The target is a tetratricopeptide repeat protein from Acinetobacter.

Target sequence: MFKIHNLFDKFHLLVSDDQLPIQSTEAMDEFLEAQHYQDLLQQHPEQTLEYNYQRNALWNYLSAASRGYPEAQYQLALCYLHGQLGLKQDITQAKKWLELAASHGHLSAQQVLDHQFQQSYFS

Starting minibinder sequence: SEPVMSAEERGEFLFEFISVNVLQGPDEDRARRAFRAELAKYAPLFRDLPDGPRVLREVQERVLEVIEAAARARAA

Structure prediction before any mutation:
């Protein structure tokens, strides 16, 4: 029987909480949290936990992306592009997040735009 | 200049996230306190969006109603 324990207490201790809340933006903490939940989905795809992990990962990516964290914008775009984390594939939404990440200098986002959307930034 | 995601779409994701985290606990009072702390953390994401403050209030109302409904069901 699998129960949700305080899995993040262990992760939280390893990251050293006191430093992150003081110096880092909420966005970096949320990005790392989203990554953690996404990893849990790949390691333990339990049906009862799948929805919980998906909602946690998506919200944390969305919150970090909304705060301007380019890597979160890129990862959220990939989730829309490929229908990951329980999202329905949405190419229009994916392109919007890719454009935002690329506008902040995210190189991989620009590469996806160039190869899959033929995006131009010559002016 | 236009937001990539509307306040309504963002609000739906927030509601779903809070629901899976806030409503897992058995204690209504603890759930209410945890929700208020989470709401304060995310309120800035709605402040400057069209309809953002209204959508956030609606999310708050929906979560509180779910918490109260769960408490009533437990008491029965």
């Amino acid at each position: 029987m699998f129960k949700i324990h305080n899995l993040f207490d262990k992760f939280h201790l390893l990251v050293s909480d006191d430093q992150l809340p003081i110096q880092s933006t909420e966005a970096m903490d949320e990005f790392l949290e989203a990554q953690h939940y996404q990893d849990l989905l790949q390691q333990h795809p339990e049906q009862t936990l799948e929805y919980n992990y998906q909602r946690n990962a998506l919200w944390n990516y969305l919150s970090a992306a909304s705060r301007g964290y380019p890597e979160a914008q890129y990862q959220l775009a990939l989730c829309y592009l490929h229908g990951q984390l329980g999202l329905k594939q949405d190419i229009t939404q994916a392109k919007k997040w890719l454009e935002l990440a690329a506008s902040h200098g995210h190189l991989s986002a620009q590469q996806v735009l160039d190869h899959q959307f033929q995006q131009s930034y010559f002016s | 200049s236009e937001p990539v995601m509307s306040a309504e779409e963002r609000g739906e994701f927030l509601f779903e996230f809070i629901s899976v985290n806030v409503l897992q606990g058995p204690d209504e009072d603890r759930a209410r306190r945890a929700f208020r702390a989470e709401l304060a953390k995310y309120a800035p994401l709605f402040r400057d969006l069209p309809d953002g403050p209204r959508v956030l209030r609606e999310v708050q109302e929906r979560v509180l109603e779910v918490i109260e409904a769960a408490a009533r069901a437990r008491a029965a």

All structures and binding effects described here are computed, and none has been tested by experiment.

What does R10M+F17Y, in the binder's first helix, do to the starting design?

Prediction: Predicted binding is improved, and this design becomes the parent sequence. The binder's Arg10 lies against target Trp59, while Met10 reaches both Trp59 and Leu62, a hydrophobic surface that plausibly suits an uncharged chain. Binder Tyr17 adds a hydroxyl and keeps the contacts of Phe17 with target Asn56 and Trp59. Either substitution, or both, could account for the gain.

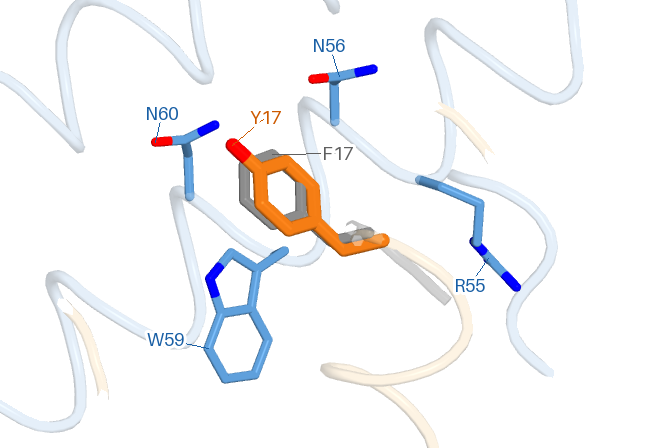
F17Y beside target Arg55, Asn56, Trp59 and Asn60, with the old side chain in gray, the new one in orange and the target's residues in blue. The close-ups each come from a single predicted structure, whose polar contacts are dashed; the description keeps to bonds found in a majority of the models.

What happens when M10F puts an aromatic ring at binder position 10?

Prediction: The design is far less likely to bind, by the model, so Met10 stays. Methionine fits against target Trp59 and Leu62, but with phenylalanine the binder has no reliable placement. A broad, rigid ring may not fit where a flexible chain does.

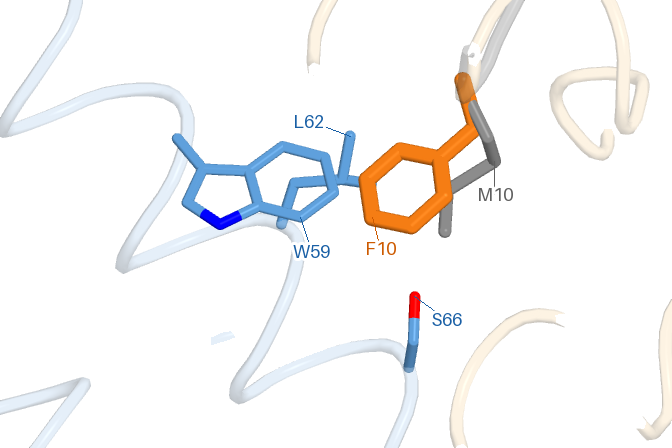
M10F overlaid on the parent's pose, near target Trp59, Leu62 and Ser66.

How does the binder respond to N21A, farther along the first helix?

Prediction: Predicted binding is much weaker. In the parent sequence, Asn21 forms a hydrogen bond with target Asn56. Alanine's methyl group cannot make that bond, which may be why no dependable complex emerges.

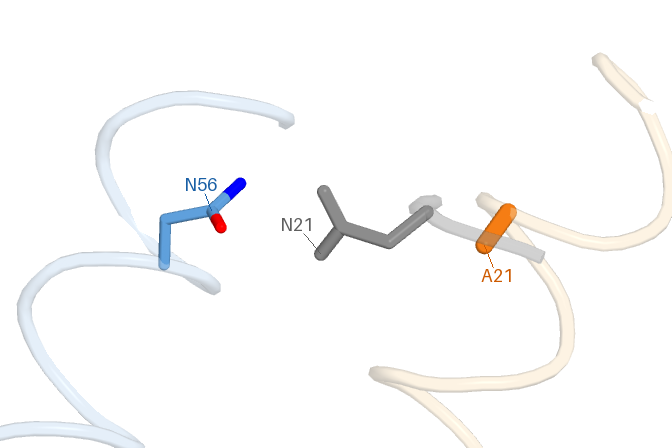
N21A superimposed on the parent's pose, opposite target Asn56.

What is the effect of M10L+L14P?

Prediction: Predicted binding is sharply reduced. The parent's Met10 touches target Trp59 and Leu62, and its Leu14 also meets Trp59, whereas the variant cannot be placed with certainty. Proline lacks the backbone amide hydrogen that a helix uses and is a likely cause, although the branched leucine at position 10 could contribute.

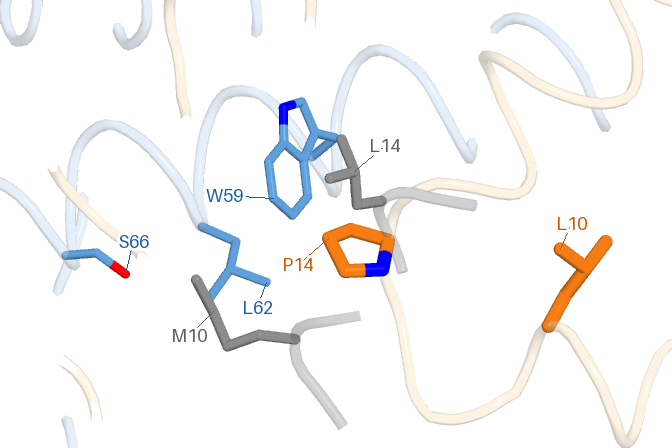
M10L+L14P laid over the parent's pose, with target Trp59, Leu62 and Ser66.

How does L14F compare with the parent sequence?

Prediction: Predicted binding is stronger, and L14F joins R10M+F17Y in the parent sequence. Leucine and phenylalanine at this first-helix position both rest against target Trp59, so no new partner explains the gain. The larger, flatter side chain may simply cover the tryptophan's indole ring better.

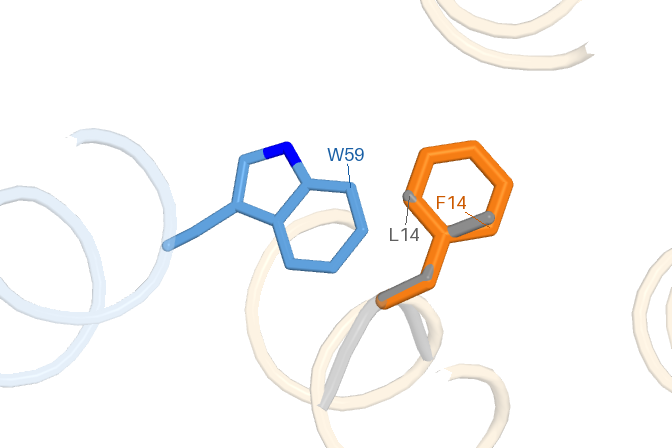
L14F next to target Trp59.

What does F46S do in the binder's second helix?

Prediction: By the model, this design is much less likely to bind. The parent's Phe46 is another ring in contact with target Trp59, and the serine variant finds no convincing position on the target. A small polar residue probably leaves a gap beside the tryptophan and may also loosen the binder's own fold.

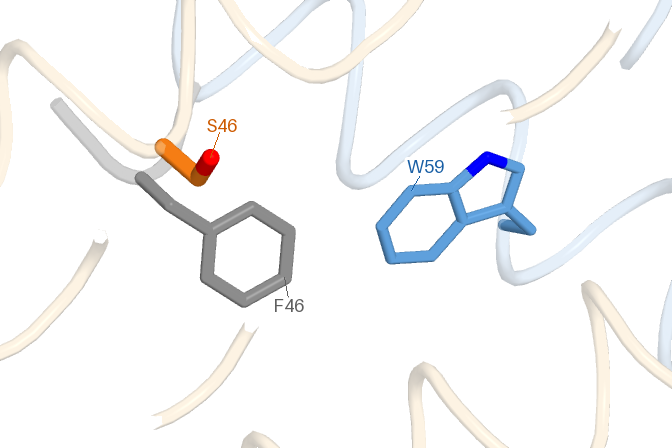
F46S overlaid on the parent's pose, beside target Trp59.

Back in the first helix, how does M10L+F13H fare?

Prediction: Predicted binding is greatly reduced. Binder Phe13 normally sits among target Leu58, Trp59, Leu62 and Leu87, sharing part of that patch with binder Met10. The variant yields no trustworthy arrangement. The more polar histidine seems a poor match for this oily surface, but its effect cannot be separated from that of M10L.

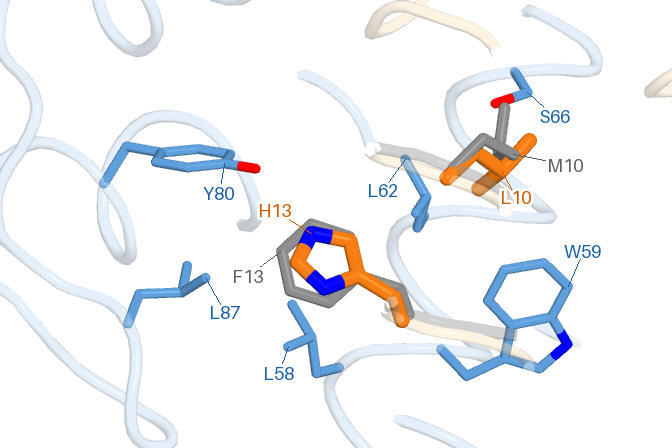
M10L+F13H on the parent's pose, among target Leu58, Trp59, Leu62 and Leu87.

What follows from Y17K+Y42Q, which replaces a tyrosine in each of the first two helices?

Prediction: The pair makes predicted binding much weaker. The binder shifts on the target, and although both new residues still touch target Trp59, Lys17 loses the contact with target Asn56 and Gln42 the one with target Ser63. Flexible polar chains presumably offer less of a shaped surface than the rings they replace.

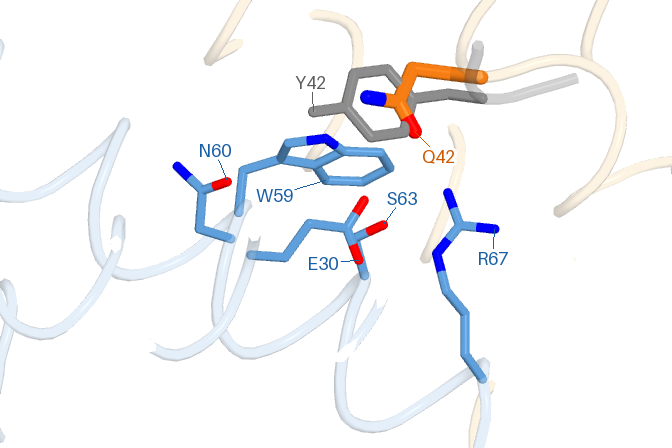
The Y42Q substitution near target Glu30, Trp59, Asn60, Ser63 and Arg67.

What if M10N places a small amide at binder position 10?

Prediction: Binding becomes far less likely, by the model. No reliable complex forms in the calculation, so there are no new contacts to inspect. Asparagine is probably too short and polar to stand in for methionine against target Trp59 and Leu62.

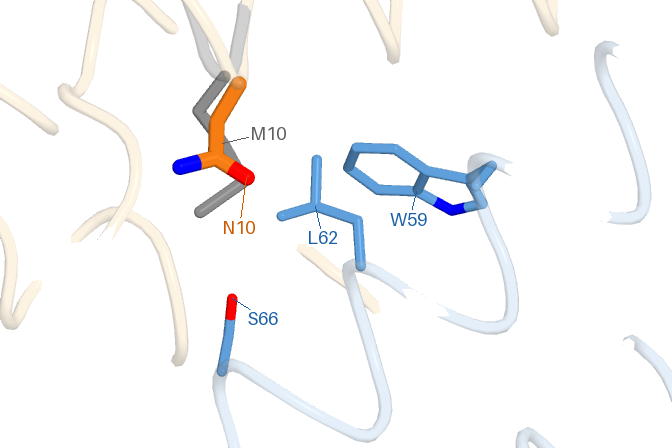
M10N superimposed on the parent's pose, with target Trp59, Leu62 and Ser66.

What comes of M10R+F14V, which pairs the original arginine with a valine one turn away?

Prediction: Predicted binding is far weaker. The parent's Met10 and Phe14 both lean on target Trp59, and without them the binder has no well-defined position. Arginine did reach Trp59 in the starting design, so its return may be only part of the explanation. Valine offers much less surface than phenylalanine and is less suited to a helix.

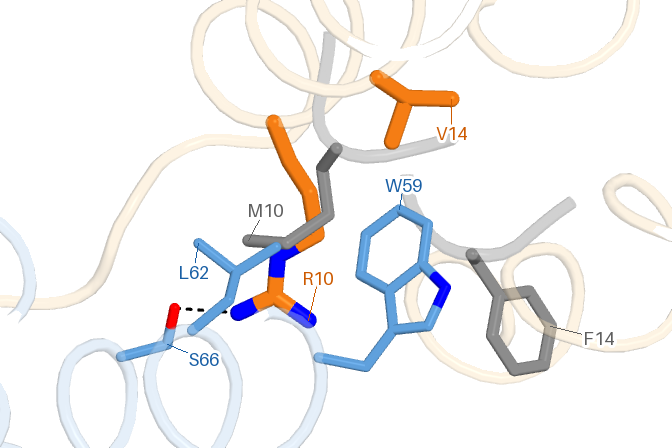
M10R+F14V near target Trp59, Leu62 and Ser66.

How does Y17S+L45M change the picture?

Prediction: The result is a large reduction in predicted binding. Binder Tyr17 ordinarily contacts target Asn56 and Trp59, while Leu45, in the binder's second helix, meets target Trp59, Ser63 and Arg67. The variant does not dock convincingly. Losing the ring is the larger chemical change, but this pair alone cannot show which substitution is responsible.

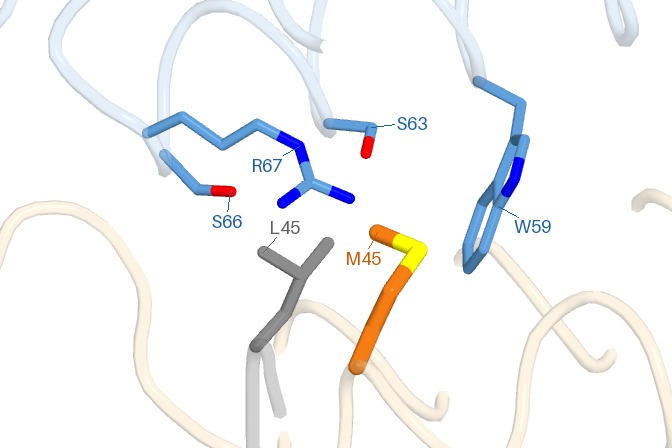
The L45M substitution beside target Trp59, Ser63, Ser66 and Arg67.

How does N21D, exchanging an amide for an acid, affect the design?

Prediction: Predicted binding is much reduced. The binder's Asn21 hydrogen-bonds to target Asn56, but with aspartate the binder's placement becomes uncertain. Aspartate is about the same size, yet it is charged and its side chain cannot donate a hydrogen bond. Together with N21A, this suggests that the neutral amide itself matters.

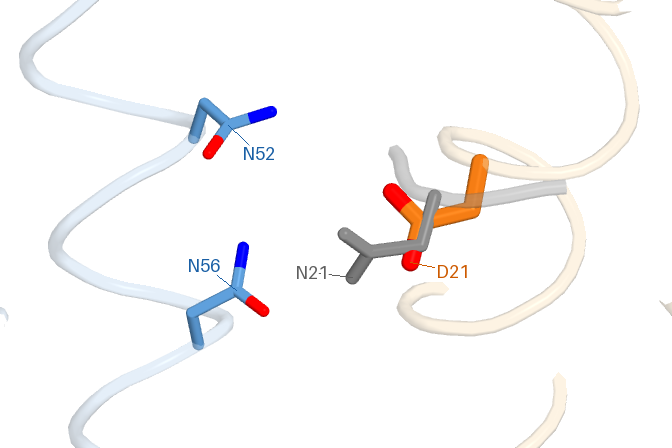
N21D laid over the parent's pose, near target Asn52 and Asn56.

What does Y17F+Y42Q do to the parent sequence?

Prediction: Predicted binding is weaker. Binder Phe17 preserves the contacts with target Asn56 and Trp59. Binder Gln42 still touches Trp59 and gains a hydrogen bond to target Arg67, but no longer meets target Ser63. The decline is smaller than with Y17K+Y42Q, which differs only at position 17, suggesting that a ring serves better there than lysine.

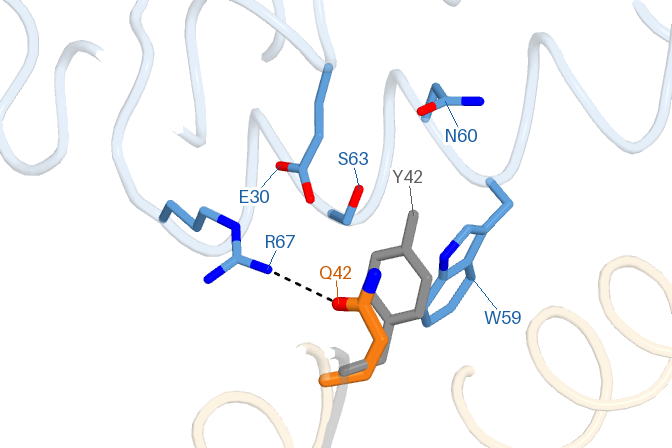
Y42Q with target Glu30, Trp59, Asn60, Ser63 and Arg67.

Where does V4I+F13L leave the binder?

Prediction: Predicted binding is essentially unchanged, and the parent sequence is kept. In the binder's opening loop, Ile4 behaves like valine, with a backbone hydrogen bond to target Gln93 and contacts with target Lys96, Trp97 and Leu100. Binder Leu13 retains target Leu58, Trp59 and Leu62 but not Leu87, and binder Met5 loses touch with target Tyr80. Keeping both substituted positions hydrophobic appears to preserve enough of the fit.

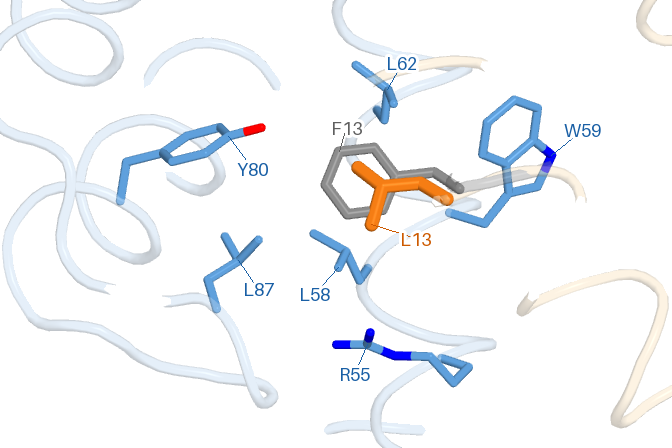
F13L among target Arg55, Leu58, Trp59, Leu62, Tyr80 and Leu87.

What happens when Y42K adds a positive charge to the second helix?

Prediction: This design is less likely to bind, by the model. Binder Lys42 stays against target Trp59 and forms a salt bridge with target Glu30, while the tyrosine's contact with target Ser63 disappears. The new charge pair apparently does not make up for the ring, perhaps because water competes for both charged groups.

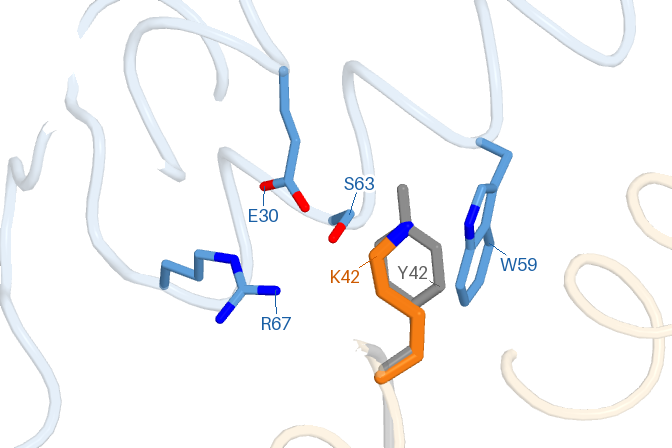
Y42K near target Glu30, Trp59, Ser63 and Arg67, with the parent overlaid on the variant's pose.

What is the effect of Y17S by itself?

Prediction: Predicted binding is greatly reduced. Tyr17 in the parent spans target Asn56 and Trp59, whereas the serine variant gives no credible complex. Serine keeps a hydroxyl, so the ring's bulk and reach are probably what is missing. This substitution would be enough to explain the result for Y17S+L45M, leaving the effect of L45M unknown.

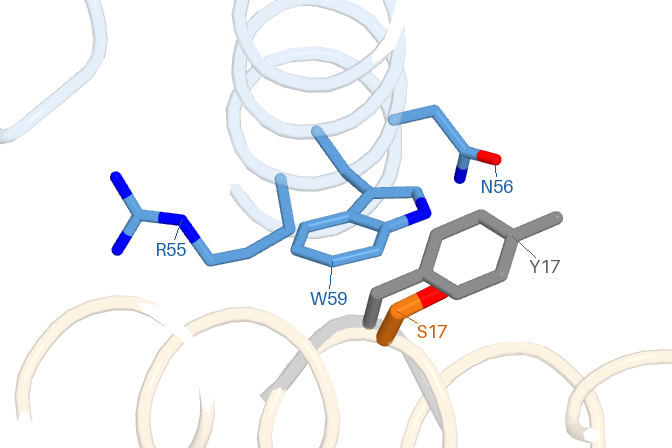
Y17S superimposed on the parent's pose, beside target Arg55, Asn56 and Trp59.

How does M5W+E16R, in the opening loop and first helix, perform?

Prediction: Together these make predicted binding far weaker. Binder Trp5 meets target Trp97 instead of the Leu62 and Tyr80 that methionine touches. The salt bridge from binder Glu16 to target Arg55 gives way to two positive charges close together, and the backbone hydrogen bond between binder Val20 and target Asn52 is lost. Repulsion is a plausible cause, though the loop substitution may share responsibility.

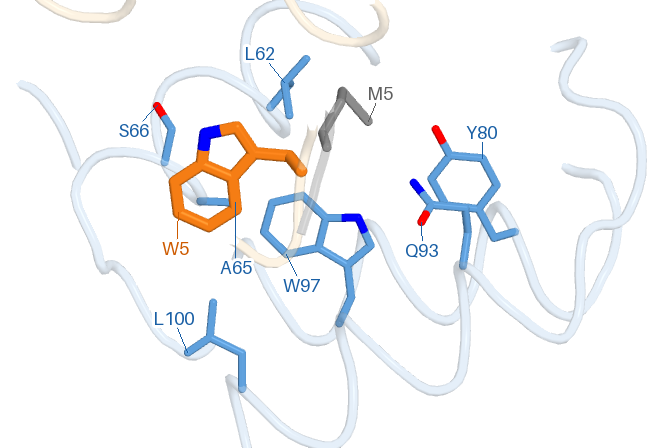
M5W near target Leu62, Tyr80, Gln93, Trp97 and Leu100.

What does Y17A do at the same helix face?

Prediction: By the model, the binder is much less likely to bind. Alanine favors helices, yet the variant has no dependable placement. As with serine, the side chain is probably too small to replace the ring against target Asn56 and Trp59.

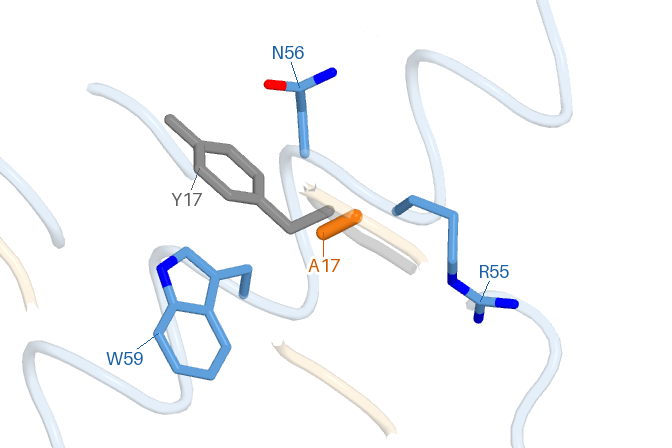
Y17A overlaid on the parent's pose, with target Arg55, Asn56 and Trp59.

How does the design respond to F14R?

Prediction: Predicted binding is sharply reduced. Binder Phe14 lies against target Trp59, and with arginine the arrangement of the complex is left in doubt. Arginine can stack on tryptophan, but its charge may be costly to bury among the hydrophobic side chains gathered here.

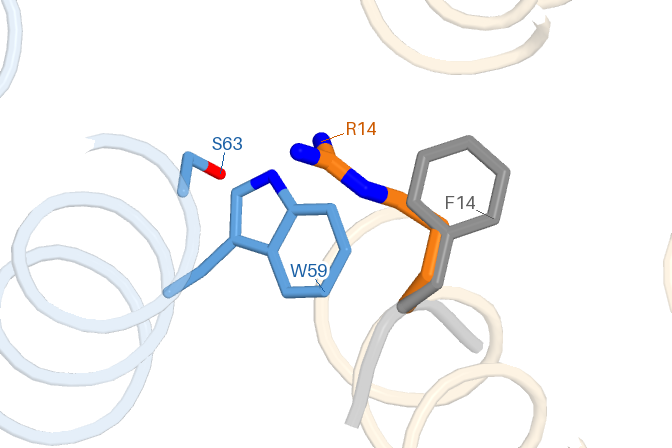
F14R laid over the parent's pose, near target Trp59 and Ser63.

The best design overall carries R10M+L14F+F17Y. Its predicted binding is much stronger than that of the starting design, and its interface is modeled with confidence.

Final minibinder sequence: SEPVMSAEEMGEFFFEYISVNVLQGPDEDRARRAFRAELAKYAPLFRDLPDGPRVLREVQERVLEVIEAAARARAA

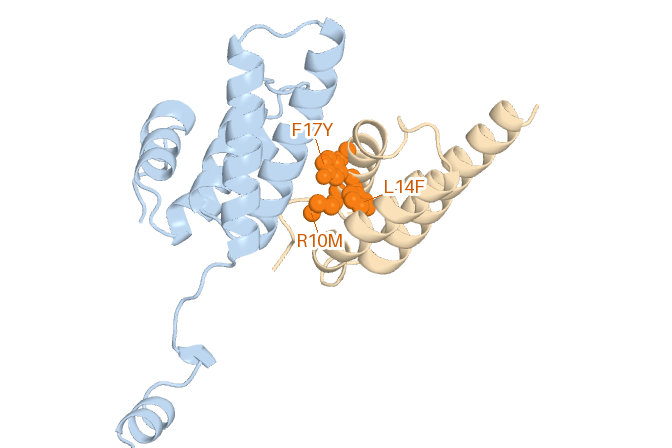
The whole final complex, with the target in pale blue, the binder in pale orange and the side chains from R10M+L14F+F17Y as orange spheres.

The predictions favor a binder that surrounds target Trp59 with hydrophobic and aromatic side chains from two helices. On the binder, that means flexible methionine at position 10, phenylalanine at 14 and 46, an aromatic ring at 17 and tyrosine at 42. Binder positions 4 and 13 tolerate a conservative pair of hydrophobic substitutions. Around this core, the favored designs keep binder Asn21 hydrogen-bonded to target Asn56 and binder Glu16 paired with target Arg55, although the glutamate's contribution is not isolated.

The predictions argue against small residues at binder positions 17 and 46, phenylalanine or asparagine at 10, alanine or aspartate at 21, and positive charge at 14, 17 or 42. Proline at 14, histidine at 13 and arginine at 16 also look unfavorable, though each appears only alongside another substitution. At position 42, designs that keep the ring against target Trp59 are predicted to bind better than those that trade it for a new hydrogen bond or salt bridge.